Researcher: The target is a bacterial ArsR family transcriptional regulatory protein.

Target sequence: MTGGWMKPSSDGAIAEVAGYFRVLAEPTRLKILAALRGGPMSVGQVVEATAGTQANVSKHLQILLDAGMVSRRAQGTSAIYTIIDPLIFALCEQVCDTLAERLEAQAAERASRLRSAVR

Starting minibinder sequence: GLEEKLARLKRWLARARRNYARQVAEAERLKAVALEEADGEPDDVRARYAAYRRGLRALFKGKEASLLRQIREVEEAL

Predicted starting complex, target first:
């Protein structure tokens, strides 16, 4: 598949892509994913890493689990969560790189105009 | 000016190459952890990461080609 755009040839495929982005469009879930990037964690470890509450973190972990972005495994009396969908990290890095490049280019253009106006 | 833009594009190209190398290394680490923690099909984990690696390469090659084209254009204008 080339081009990076999903063709609008199927309402089902478009809905699935929209659902994926809806799961990612939540700061708490992004913080949880960022924490899990460092390795598998229990709910308590995620709570500490994100400065969240147990109830809220558990809710978001279930949403990530249902979306297939993490897996869950029992370890004693704890549940351990692990990343199994790495796509989010590439997406976030590409977005961040693009925004940084735009801001750098805009800043350079503004500086050039100011230098020309002062001369 | 054009020389400053050329330097900026070259920095962006170098950063893209470093980021790609880091992303590939991280993908291998994440795959190893996912295989260790798998509570299902290890072949599914391998397939997911193979597809991810192919996507990383395609995105990088597109960005690399675009930056190289922009660098060539600025060099020709100088």

Modeller: Every structure and mutation effect here is computed by a model, not measured.

Researcher: What does E26Q do in the binder's first helix?

Modeller: It scores below the starting sequence. Binder E26 lies against target R37 and forms a salt bridge with it. Glutamine has a similar shape but no charge, which may explain the drop, though the variant's placement is too uncertain to read new contacts.

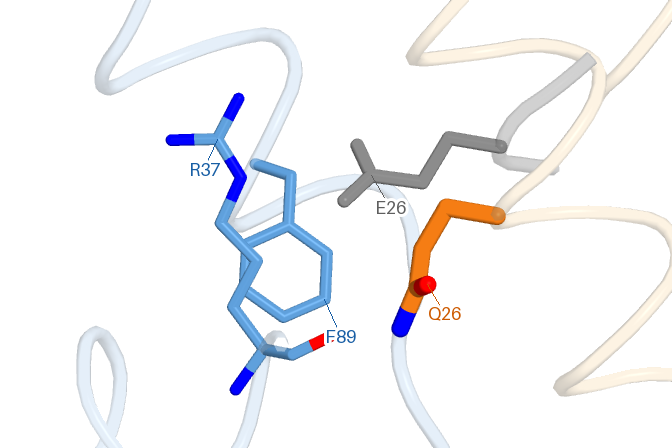
E26Q near target R37 and F89, with the old side chain gray, the new one orange and target residues blue. Throughout, dashed lines are the polar contacts of just the one model drawn; the text goes by what most predictions agree on, which may be fewer bonds.

Researcher: And Y49F, in the second helix?

Modeller: Predicted affinity rises, and this becomes the parent sequence. Tyrosine touches target P86; phenylalanine also reaches I84, while binder R48 gains a hydrogen bond to the target's G68 backbone. Removing the hydroxyl probably suits this nonpolar patch.

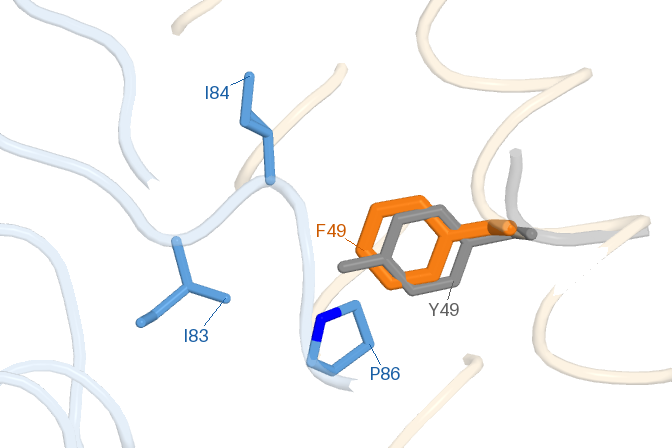
Y49F beside target I83, I84 and P86.

Researcher: What about E37Y, near the end of the first helix?

Modeller: It scores level with the parent sequence and is not kept. Both side chains rest on target P40 and T82. Salt bridges to target R73 and, from binder R15, to target E101 disappear, perhaps offset by a new backbone hydrogen bond from binder E36 to R73.

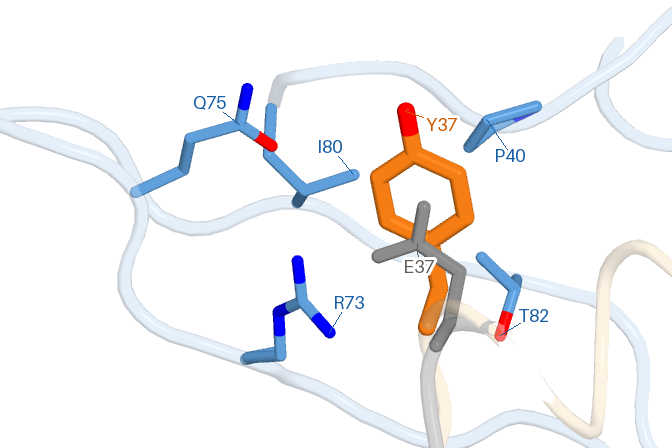
E37Y among target P40, R73 and T82.

Researcher: How does Q23A fare, midway along that helix?

Modeller: Predicted affinity falls sharply. Binder Q23 hydrogen-bonds to target E93, which alanine's methyl group cannot do. That loss is a plausible cause, but the variant has no reliable modelled position.

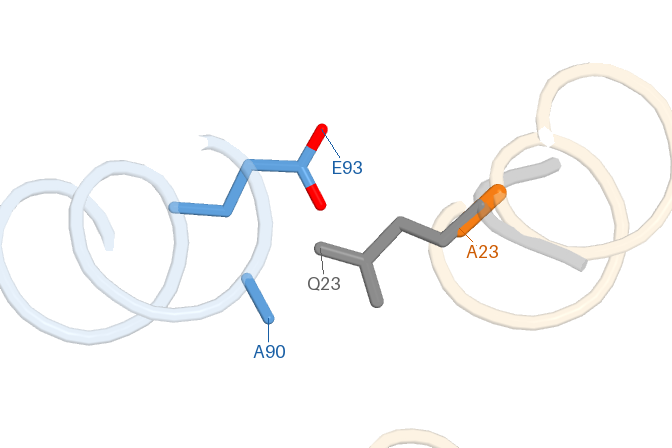
Q23A near target A90 and E93.

Researcher: What happens with Y52S, in the second helix?

Modeller: It scores far above the parent sequence and is carried forward. Tyrosine lies against target P86, L87 and A90. Serine keeps the P86 contact and hydrogen-bonds to target D85 and the L87 backbone. Binder Q23 and A27 now reach target A90 and P86, respectively, and binder R11 replaces R15 in pairing with target E104. Less bulk may let the helices settle closer.

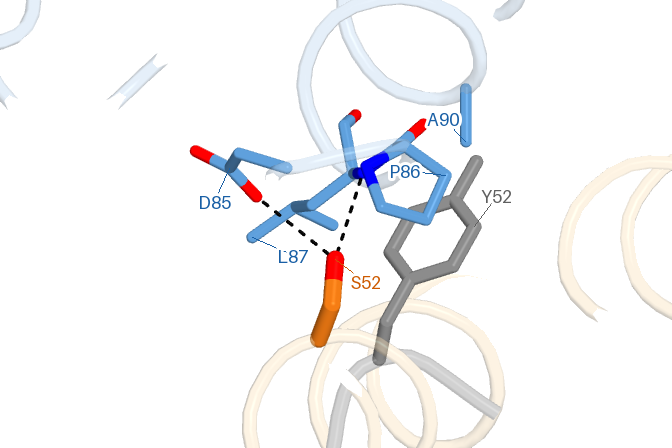
Y52S beside target D85, P86, L87 and A90.

Researcher: And E26P?

Modeller: It underperforms badly in silico, with no dependable binding geometry. Proline cannot keep glutamate's salt bridge to target R37, and it probably distorts the first helix too.

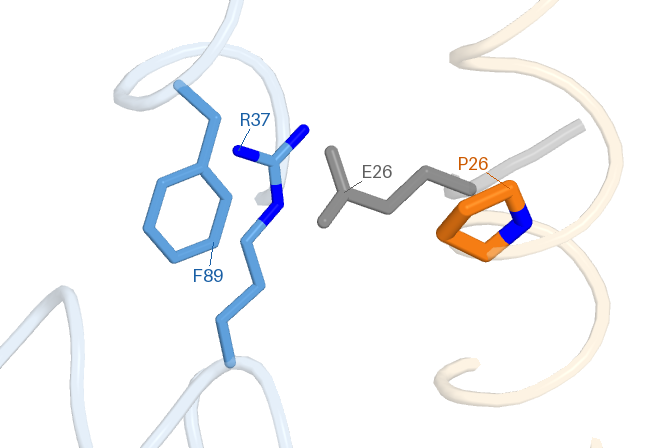
E26P near target R37 and F89.

Researcher: What does Q23L give?

Modeller: Predicted affinity falls. Leucine keeps the contact with target A90 and adds F89, but loses the hydrogen bond to E93, which binder N19 also stops touching. Together with the alanine result, this suggests that glutamine's polar tip matters.

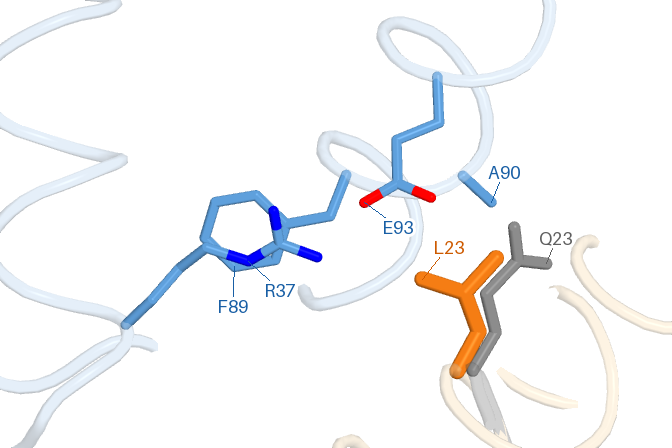
Q23L among target F89, A90 and E93.

Researcher: Suppose one step combines R8Y, W12H, E26W and E37Y, all in the first helix.

Modeller: That scores far below the parent sequence and cannot be placed with confidence. The original residues touch target E101 and E104 and form salt bridges to R37 and R73. Losing binder E26 is suspect, given its other substitutions, but no mutation is isolated here.

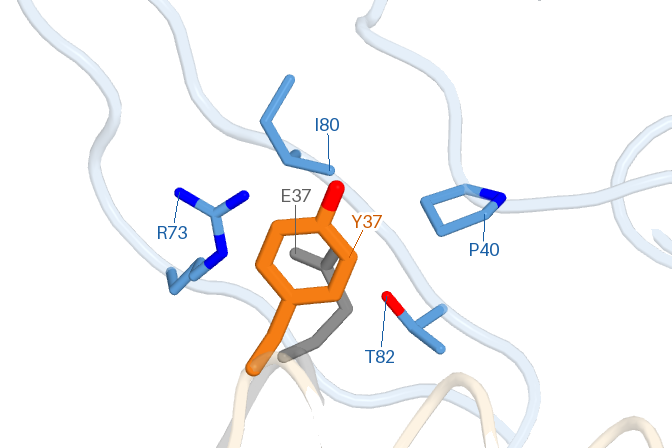
E37Y near target P40, R73 and T82, with the variant laid onto the parent's pose.

Researcher: How about R22Y, E26D and A34L in the first helix, with S52K?

Modeller: Predicted affinity falls steeply, and the new contacts are uncertain. In the parent sequence, R22 pairs with target E93, E26 pairs with target R37, and A34 grazes target residues 82 to 84. Losing a salt bridge or crowding serine's site by target P86 could each contribute.

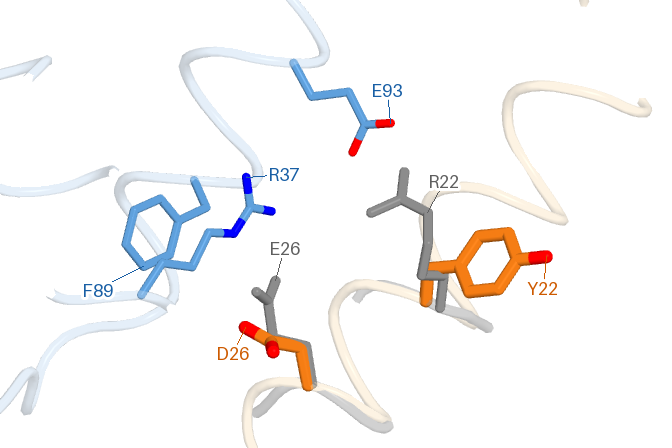
E26D and R22Y near target R37, F89 and E93, with the variant overlaid on the parent's pose.

Researcher: And S52N alone?

Modeller: It underperforms the parent sequence in silico. Asparagine retains the target P86 contact and L87 backbone bond, but touches D85 without hydrogen-bonding to it. As with tyrosine, the side chain may be too large for this spot.

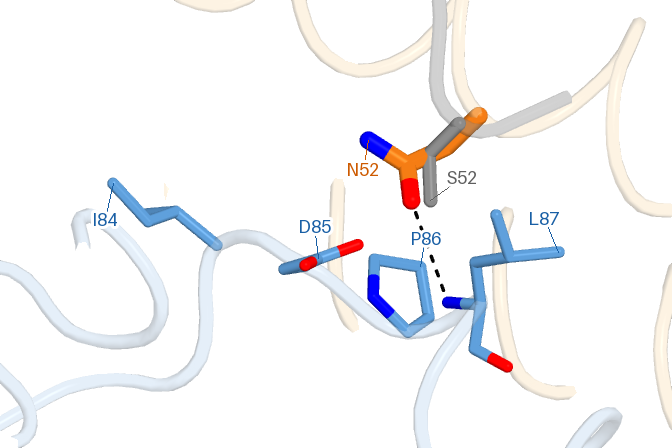
S52N beside target D85, P86 and L87.

Researcher: What does A27I do in the first helix?

Modeller: Predicted affinity is about unchanged, so alanine stays. Either residue contacts target P86. Several other contacts go, including binder S52's hydrogen bond to target D85, so that bond alone probably does not explain serine's advantage.

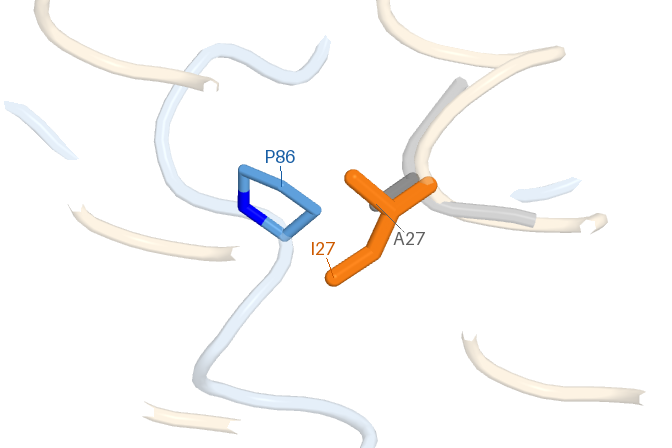
A27I next to target P86.

Researcher: What comes of V33D, E37Y, G40M and L56I together?

Modeller: The combination outperforms the parent sequence in silico and replaces it. Binder D33 touches target P40 as valine does, and Y37 trades the salt bridge to target R73 for a backbone hydrogen bond. In the binder's loop, M40 reaches target I84, where glycine has no steady contact. In the second helix, I56 adds target P86 to L87 and A90. New backbone hydrogen bonds elsewhere reach target S71, R73 and Q94. Wider nonpolar coverage may help, but no single mutation can take the credit.

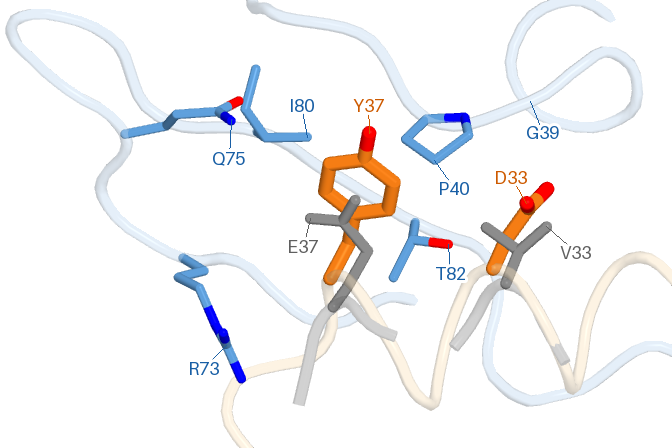
E37Y and V33D near target P40, R73 and T82.

Researcher: And R22W, R29Y, R48Q and K63A, across both helices?

Modeller: They score far below the parent sequence, with no trustworthy placement. Binder R22 and K63 form salt bridges to target E93 and E101, while R29 and R48 hydrogen-bond to the target backbone at R37 and G68. Removing so much positive charge probably suits this partly acidic surface poorly.

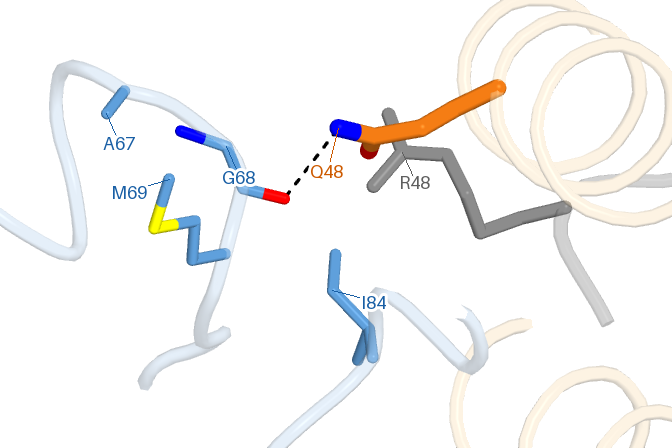
R48Q near target G68 and I84.

Researcher: What about Y37T?

Modeller: It roughly ties with the parent sequence, which stays. Threonine keeps the target P40 contact but loses T82 and the backbone bond to R73, suggesting that those two are dispensable here.

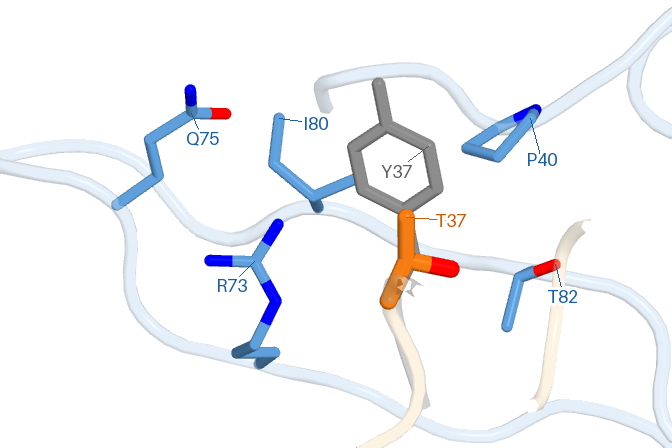
Y37T among target P40, R73 and T82.

Researcher: And W12Y, early in the first helix?

Modeller: Predicted affinity holds steady, and tryptophan is retained. Both residues lie against target E101 and E104 and hydrogen-bond to E104. Either aromatic hydrogen-bond donor seems adequate.

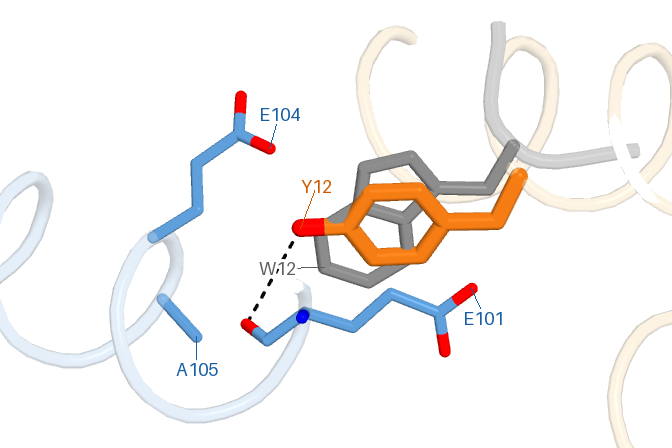
W12Y beside target E101, E104 and A105.

Researcher: How does a step with R22Q, Y37G, F49V and K63T compare?

Modeller: It underperforms by a wide margin in silico. Binder Q22 loses the salt bridge to target E93, and T63 swaps the one to target E101 for a hydrogen bond to Q94. Binder G37 only skims target R73, and V49 hardly reaches target I84 and P86. Lost charge pairing and thinner packing may both matter.

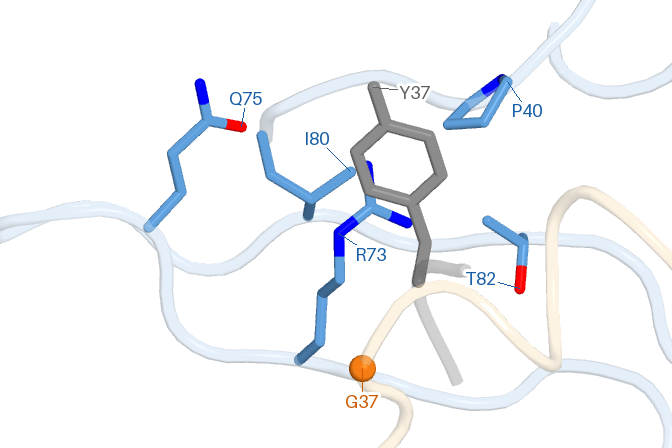
Y37G near target P40, R73 and T82.

Researcher: And W12Y, A21K, E26D and R48K?

Modeller: They score about the same as the parent sequence and are not kept. Binder Y12 preserves tryptophan's contacts, and position 21 in the first helix still has no steady partner. Binder D26 loses packing against target R37 but keeps the salt bridge. Binder K48 still meets target G68 and I84, adding D85. The main chemistry appears conserved.

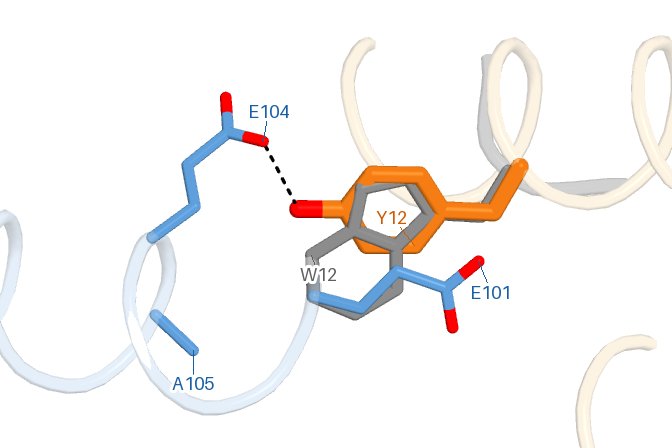
W12Y near target E101, E104 and A105.

Researcher: Which design ranks highest overall?

Modeller: The one carrying V33D, E37Y, G40M, Y49F, Y52S and L56I. It scores far above the start, with a confidently predicted interface.

Final sequence: GLEEKLARLKRWLARARRNYARQVAEAERLKADALEYADMEPDDVRARFAASRRGIRALFKGKEASLLRQIREVEEAL

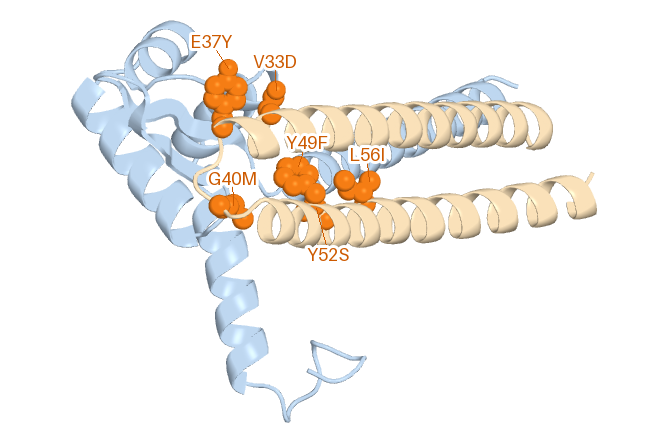
The final complex, with the target pale blue, the binder pale orange and side chains that differ from the start as orange spheres.

Researcher: So what does this target want from a binder?

Modeller: The predictions favor a close fit around target I84 to A90, with phenylalanine at binder position 49 and a small polar serine at 52. Nonpolar M40 and I56 cover the same patch, though their support comes only from a combined step. Along the first helix, the predictions favor glutamine at 23 for target E93, an acidic residue at 26 for target R37, and an aromatic donor at 12 for target E104. Positive charges at binder 22 and 63, facing target E93 and E101, look worth keeping, again on grouped evidence.

Binder position 37 tolerates glutamate, tyrosine or threonine, and 27 accepts alanine or isoleucine. The predictions disfavor larger side chains at 52, nonpolar replacements at 23, and loss of the charge at 26, especially to proline.